The target is a bacterial DUF4160 domain-containing protein: MPFELKIPPPWRSQGWKVKVRDRERVEPPHVTILHKTTAWRLELRGGEFLDREPDPGRVPHQVIDWVRQNIEVFRSNWDRMYPENPLASRRPDCEDDESQEK

The starting binder is an antibody Fv: VH: EVQLVQSGAEVKKPGESLRISCKGSGYTFTSNAIEWVRQMPGKGLEWMGDILPFNSKTTYSPSFQGHVTISADKSISTAYLQWSSLKASDTAMYYCARYLYTDDGLDVYWGQGTLVTVSS VL: DIVMTQTPLSLPVTPGEPASISCKSSQSLLYPNSNINDLTWYLQKPGQSPQLLIYWASNRASGVPDRFSGSGSGTDFTLKISRVEAEDVGVYYCQNTLQAPKTFGQGTKLEIK

Predicted complex (target, then binder):
């Protein structure tokens, strides 16, 4: 199941959607911003766009800000949906996230 | 109830360092940008900059770039404004603010302000 | 930087009368491909932190009386108070909230005469 955090009005009623899609393979962890048939990928480590095309300038700044302000929600859901490609960063002295039960 | 609580008033001399704080309480769900605003005595509001706590990315007004440092500790929902060497012209009220954009529209939460007095 | 210019800077009013404050930006505050302007109005009452009045040029914030209204688009914006009350005294600011630096207007001091 894809994860969606619904962007508030007015952008929601204008067709803007923000999702962690459920069919991403081993891609950089990202959230997808959708408007009509256009999709932009914003990576979850630094909150920056992955692609130059489509032009990120077409995305309203408030939509971008809202995604970044809620980035922790998207990060958590990415890790839940893609346990074999998690975003959770390894601490400098930590070898393996799966071993945190030690 | 969402609140931003700032550290107490400061009286300092030119050349001293200072760090003031802005702590959010009453929320546990998302980290939002924390904004800093200066108001010199008898003057208007000036946007200083902001920080996005999850990655510590800051944006500064050109007027304040290099003069102050904005930082945050997202684990305790606290933002900081810091000077390495205060000037008398830094005498002002300093506010932090946080925007919250939800289905109910937009709200802005302001701290109570921190008065910084720098005099010889 | 987007320069925000408020007029008037001082606004004495009689209670019960209307008031109007102009805010002009040096660049459009309109989001591309929309009719949404990211212009914010605040009131700072004497001795208090600023409080939000209007967001996106025309949306009243929660708890703001309907005697306050915002209008305008692009570079020209107006805050109106249909009937001024004593508690409306303070300094009104517009702010560019479209892009950093998120500059404020100079402020309009509303006073009861």
């Amino acid at each position: 199941m894809p994860f969606e955090l619904k962007i508030p009005p007015p952008w929601r009623s204008q067709g803007w959607k923000v999702k962690v899609r459920d069919r991403e393979r081993v891609e950089p962890p990202h959230v997808t911003i959708l408007h009509k048939t256009t999709a932009w990928r914003l990576e979850l480590r630094g909150g920056e766009f992955l692609d130059r095309e489509p032009d990120p300038g077409r995305v309203p700044h408030q939509v971008i800000d809202w995604v970044r302000q809620n980035i922790e929600v998207f990060r958590s859901n990415w890790d839940r949906m893609y346990p074999e490609n998690p975003l959770a960063s390894r601490r400098p002295d930590c070898e393996d996230d799966e071993s945190q039960e030690k | 109830e969402v609140q931003l609580v700032q550290s107490g008033a400061e009286v300092k001399k030119p050349g001293e360092s200072l760090r003031i704080s802005c702590k959010g309480s009453g929320y546990t769900f998302t980290s939002n940008a924390i904004e800093w605003v200066r108001q010199m005595p008898g003057k208007g509001l000036e946007w200083m900059g902001d920080i996005l706590p999850f990655n510590s990315k800051t944006t500064y007004s050109p007027s304040f770039q290099g003069h102050v440092t904005i930082s945050a500790d997202k684990s305790i929902s606290t933002a900081y404004l810091q000077w390495s060497s205060l000037k008398a012209s830094d005498t002002a009220m300093y506010y932090c603010a946080r925007y919250l954009y939800t289905d109910d529209g937009l709200d802005v939460y302001w701290g109570q302000g921190t008065l910084v007095t720098v005099s010889s | 930087d987007i320069v925000m210019t408020q007029t008037p800077l001082s606004l004495p009013v009689t209670p019960g009368e209307p008031a109007s404050i102009s805010c002009k930006s040096s660049q459009s505050l309109l989001y591309p491909n929309s009719n949404i302007n990211d212009l914010t109005w605040y009131l700072q009452k004497p001795g208090q932190s600023p409080q939000l009045l209007i967001y996106w040029a025309s949306n009243r914030a929660s708890g703001v009386p309907d005697r306050f209204s915002g209008s305008g688009s692009g570079t020209d914006f107006t805050l109106k108070i249909s009937r001024v009350e004593a508690e409306d005294v303070g300094v009104y600011y517009c702010q560019n909230t479209l892009q950093a630096p998120k500059t404020f207007g100079q402020g309009t001091k509303l006073e009861i005469k």

Binder residues are marked HC (heavy chain) or LC (light chain) and numbered sequentially along each chain. Unmarked residues belong to the target. All structures and binding changes here are computed, not measured.

The site spans the stretch from Ile7 to Gln14, a loop from Arg45 to Glu48, and a mostly helical run from Pro60 to Arg75. HC CDR2 faces the loop and Arg68, while HC CDR3 and the light chain gather around Trp11 and Gln62. Each mutant is built on the best design so far, the incumbent, and compared with it.

What does HC N55E do? Predicted affinity falls sharply. HC Asn55 hydrogen-bonds to the Gly46 backbone, and the mutant has no reliable pose. Glutamate is longer and cannot donate a hydrogen bond, so it may be unable to fill that role.

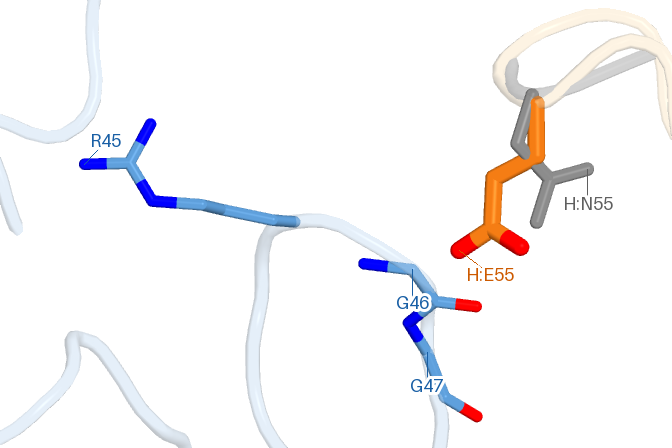
HC N55E, laid onto the earlier pose near Arg45, Gly46 and Gly47, with the old side chain gray, the new one orange and target residues blue. In every panel, a dashed line is a polar contact in that particular model; the text follows the consensus of the predictions, so the two can differ.

How about HC L52S with HC Y101E? The pair is predicted to destabilize the complex severely, and no convincing pose emerges. HC Leu52 rests against Arg68, while HC Tyr101 nestles among Ile7, Pro8, Pro9, Trp11, Gln62 and Trp66, hydrogen-bonding to the proline backbones. Both changes remove nonpolar surface, so either could be responsible.

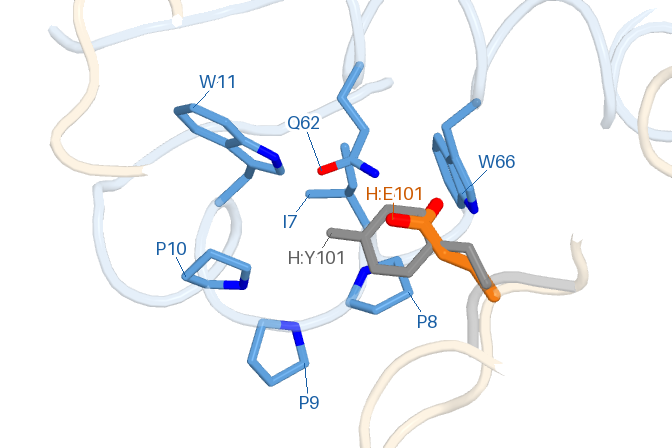
HC Y101E, laid onto the earlier pose near Pro8, Trp11 and Trp66.

What happens with HC L52V? Computed binding goes down. The pose is uncertain, but the shorter valine plausibly fails to reach Arg68 as leucine does.

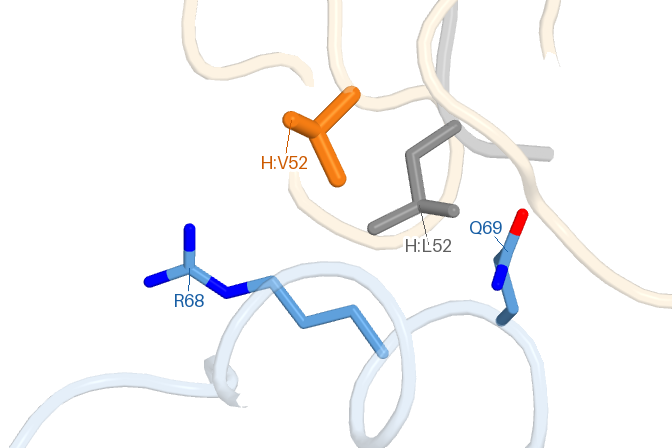
HC L52V beside Arg68 and Gln69.

And HC L52M with LC L98G? Predicted affinity holds about level, so the incumbent stays. HC Met52 only grazes Arg68, and LC position 98 brushes His61 either way. HC Phe54 picks up Arg68 and HC Thr28 and Thr30 reach Glu72, perhaps offsetting HC Tyr101's lost contacts with Ile7 and Pro8.

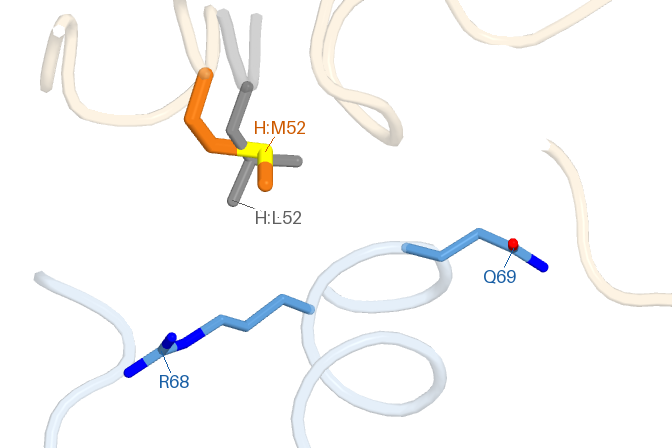
HC L52M beside Arg68 and Gln69.

How does HC N32R fare? It is a much poorer predicted binder. HC Asn32 lightly touches Gln69, and the mutant cannot be placed with confidence. A long cation may be unwelcome on a helix that already carries Arg68.

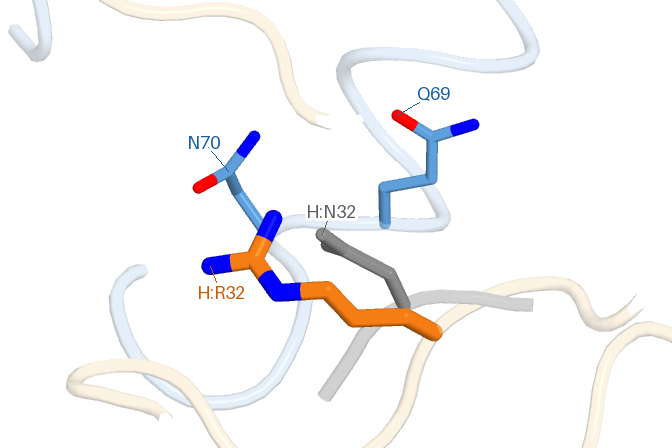
HC N32R beside Gln69 and Asn70.

What comes of HC F54M with HC L100K? Predicted affinity rises, and this mutant becomes the incumbent. HC Met54 keeps phenylalanine's contacts with Gly46 and Ile71 but releases Gly47. HC Lys100 skims Gln69, where leucine made no steady contact, and HC Asn32 settles against Gln69 too. Yet HC Tyr101 loses some packing and HC Asp103 loses its salt bridge to Arg12, so the contacts explain the gain poorly.

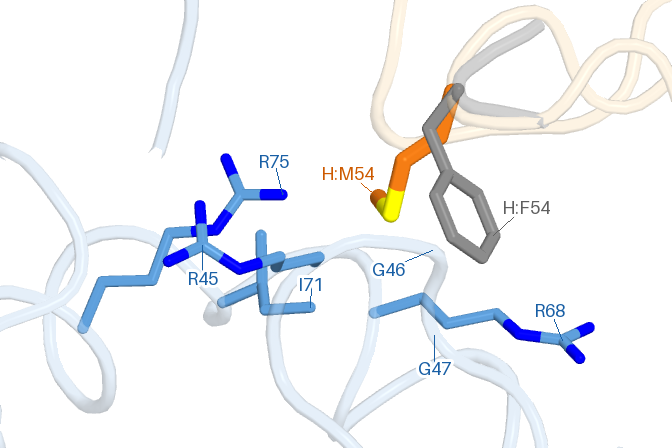
HC F54M near Gly46, Gly47 and Ile71, with the old binder laid onto the new pose.

What about HC N32Y? The change is predicted to stabilize the complex and is kept. Tyrosine gives up the hydrogen bond that asparagine now makes to Gln69 but still lies against that residue, and HC Ser31 gains a hydrogen bond to the Arg68 backbone. A broad, neutral ring may suit this helix surface better than a small amide or a charge.

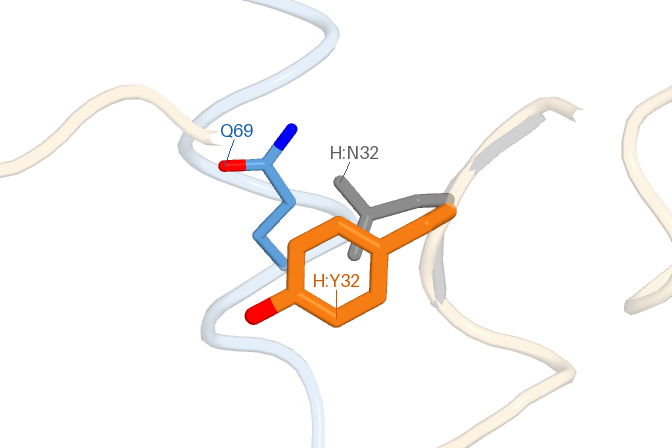
HC N32Y beside Gln69.

Where do HC A33K and HC Y101F lead? Computed binding goes up, and both are carried forward. Without the hydroxyl, HC Phe101 loses the bonds to the Pro8 and Pro9 backbones, along with the Ile7 contact. It still sits among Pro8, Trp11, Gln62 and Trp66, suggesting that the ring is what matters. HC Lys33 brings a positive charge near Arg68, where alanine made no steady contact, which offers no obvious reason for the gain.

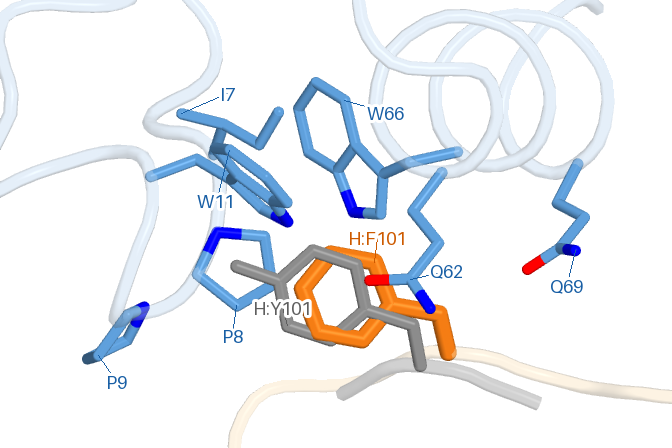
HC Y101F among Pro8, Trp11, Gln62 and Trp66.

What if HC M54F and HC F101Y restore the original aromatics? Predicted affinity falls. HC Phe54 adds contacts with Arg45 and Arg75, HC Tyr101 regains its bonds to the prolines, and HC Lys33 pairs with Asp65. But the HC Ser31 bond to Arg68, position 101's backbone bond to Gln69 and its packing on Gln62 all disappear. Those helix contacts may be worth more than the new ones.

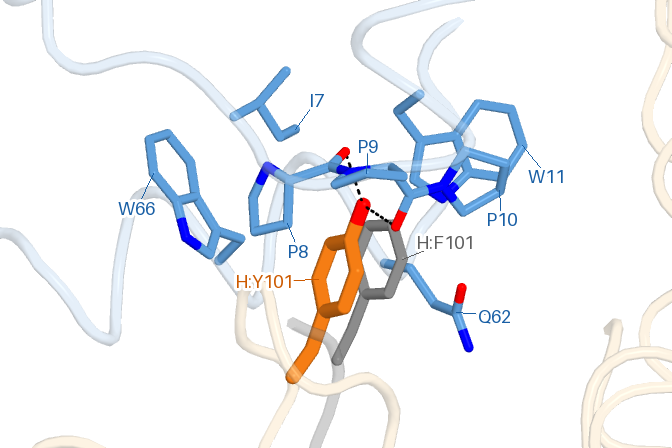
HC F101Y among Pro8, Pro9, Trp11 and Trp66.

How do HC T102W and HC D103W turn out? They are predicted to destabilize the complex greatly. HC Trp102 finds no steady partner, where threonine grazed Pro8. HC Trp103 still leans on Pro8 but cannot form the salt bridge to Arg12, which is present again in the incumbent. Lost charge pairing and added bulk could both contribute.

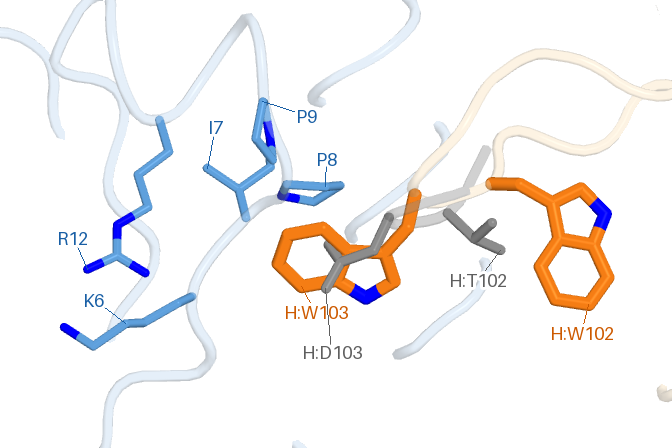
HC D103W and HC T102W near Pro8 and Arg12.

What is the effect of HC F101Y with LC Y31D? Computed binding is essentially unchanged, and neither is adopted. LC Tyr31 covers Trp11, Pro60 and His61, whereas aspartate leaves Trp11 and makes only glancing contacts. HC Tyr101 trades Pro8 and Trp66 for Asp65, and LC Trp56 lets go of Gln62. A new hydrogen bond from HC Tyr99 to Asp65 may help compensate.

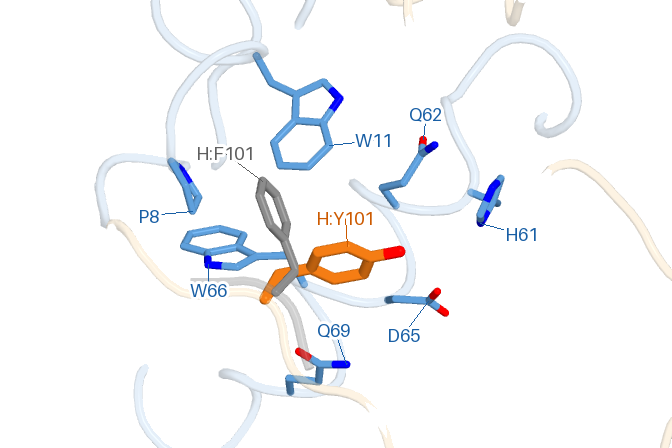
HC F101Y near Trp11, Gln62, Asp65 and Gln69.

What do HC L52K and HC Y99F bring? Predicted affinity falls steeply. HC Lys52 forms a salt bridge with Glu48, but it also puts another positive charge against Arg68, and the HC Ser31 bond is lost. Position 99 just brushes Gln69 with either ring. Repulsion from Arg68 is a plausible cause, though the missing hydroxyl may matter too.

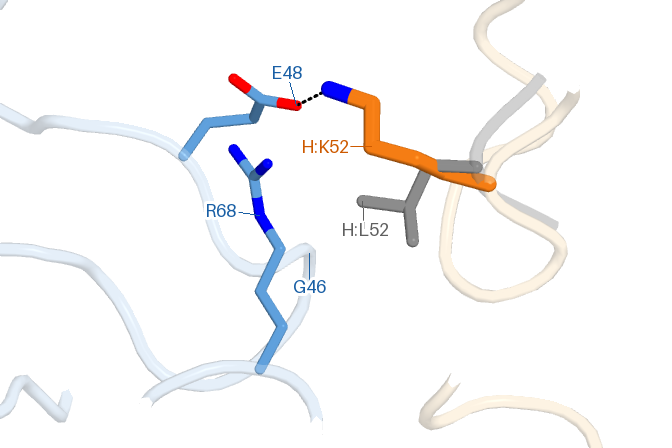
HC L52K near Gly46, Glu48 and Arg68.

How does HC P53M combine with HC M54F? The mutant is a far poorer predicted binder. Position 53 has no steady target contact before or after, though proline may help shape the loop. HC Phe54 spreads onto Arg45, Gly47 and Arg75, while HC Ser31 loses its bond and HC Asn55 stops packing against Gly46.

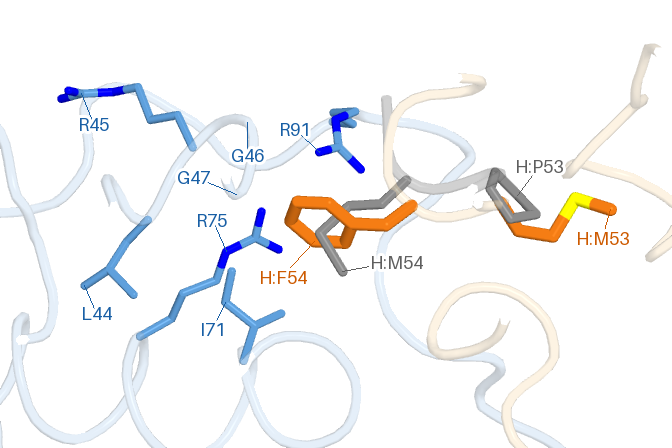
HC M54F and HC P53M near Arg45, Gly46, Ile71 and Arg75.

And HC Y27T with LC D38Y? Computed binding goes down sharply, leaving no trustworthy pose. LC Asp38 hydrogen-bonds to His61 and Gln62, an arrangement a bulky tyrosine is unlikely to preserve. HC Tyr27 has no steady target contact but could support its own loop, so the blame cannot be assigned.

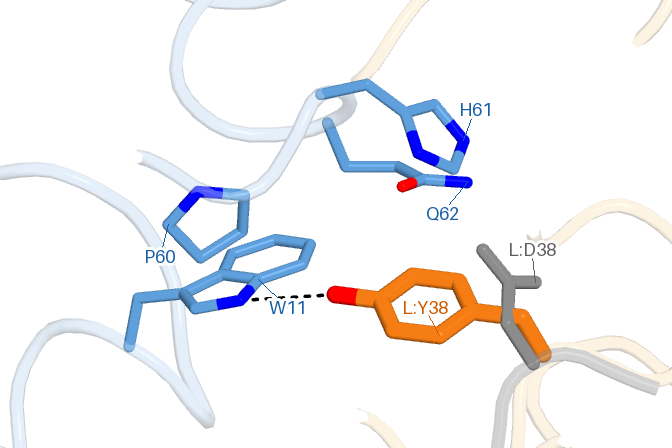
LC D38Y near Trp11, Pro60, His61 and Gln62.

What follows from HC Y32A with HC M54F? Predicted affinity falls a long way. Alanine retains only a faint touch on Gln69, and HC Phe54 again reaches Arg45 and Arg75. Every mutant restoring this phenylalanine fares worse and loses the HC Ser31 bond, although none tests it alone.

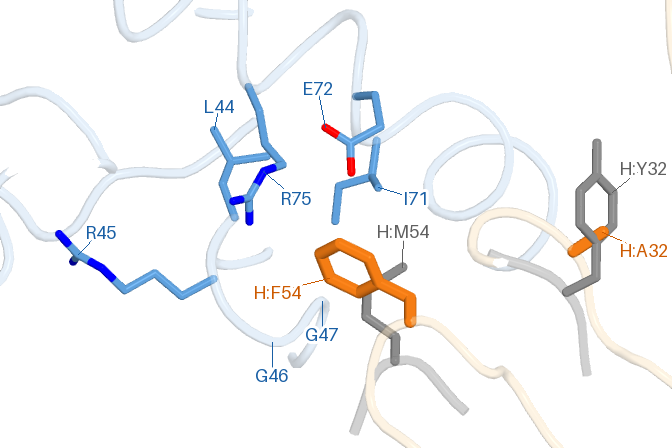
HC M54F and HC Y32A, with Arg45, Gly46, Ile71 and Arg75 drawn.

What does HC L106I do? It gives a better predicted binder and is kept. Isoleucine just reaches Gln62, where leucine had no steady contact. HC Tyr99 now packs against and hydrogen-bonds to Asp65, and its backbone bonds to Gln69. The benefit is probably indirect, with the branched side chain adjusting how HC CDR3 sits.

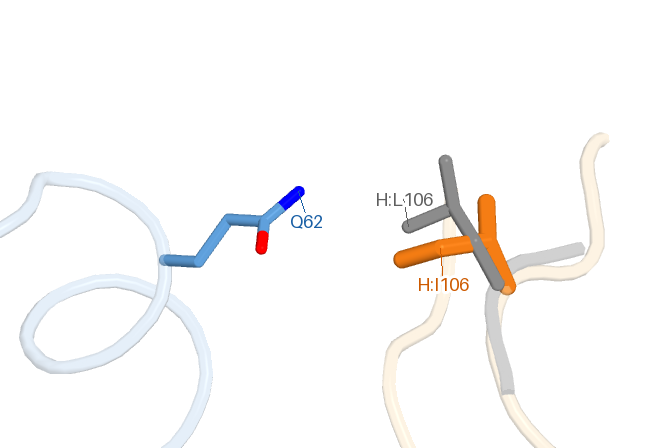
HC L106I beside Gln62.

The best design overall carries HC N32Y, A33K, F54M, L100K, Y101F and L106I. It has a confidently modelled interface and is a far better predicted binder than the start: VH: EVQLVQSGAEVKKPGESLRISCKGSGYTFTSYKIEWVRQMPGKGLEWMGDILPMNSKTTYSPSFQGHVTISADKSISTAYLQWSSLKASDTAMYYCARYKFTDDGIDVYWGQGTLVTVSS VL: DIVMTQTPLSLPVTPGEPASISCKSSQSLLYPNSNINDLTWYLQKPGQSPQLLIYWASNRASGVPDRFSGSGSGTDFTLKISRVEAEDVGVYYCQNTLQAPKTFGQGTKLEIK

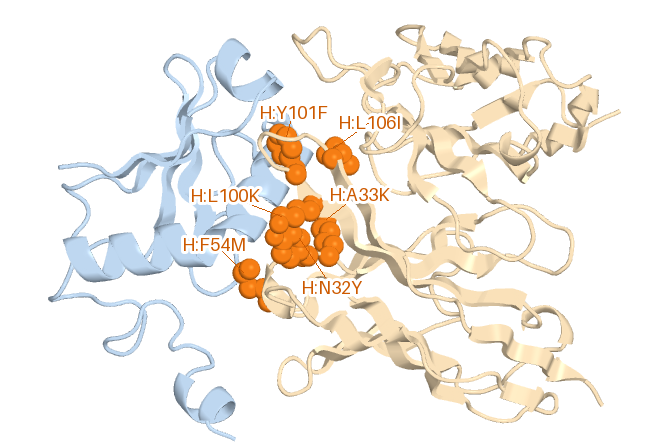
The final complex, with the target pale blue, the binder pale orange and the changed side chains as orange spheres.

The predictions favor an aromatic ring at HC 101, among Pro8, Trp11, Gln62 and Trp66, with no need for a hydroxyl. Along the helix they favor HC Tyr32 against Gln69, HC Leu52 against Arg68, and hydrogen bonds from HC Ser31 to the Arg68 backbone and HC Tyr99 to Asp65, apparently helped by HC Ile106. At the Gly46 loop they favor HC Asn55 and, less certainly, a flexible methionine at HC 54.

The best design also keeps salt bridges from HC Lys57 to Glu48 and HC Asp103 to Arg12, nonpolar cover from the light chain over Pro10 and Trp11, and LC Asp38's bonds to His61 and Gln62. The clearest things to avoid are glutamate at HC 55, arginine at HC 32 and valine at HC 52. On the evidence of paired changes, the predictions also disfavor serine or lysine at HC 52, glutamate at HC 101, and bulky rings at HC 102, HC 103 or LC 38.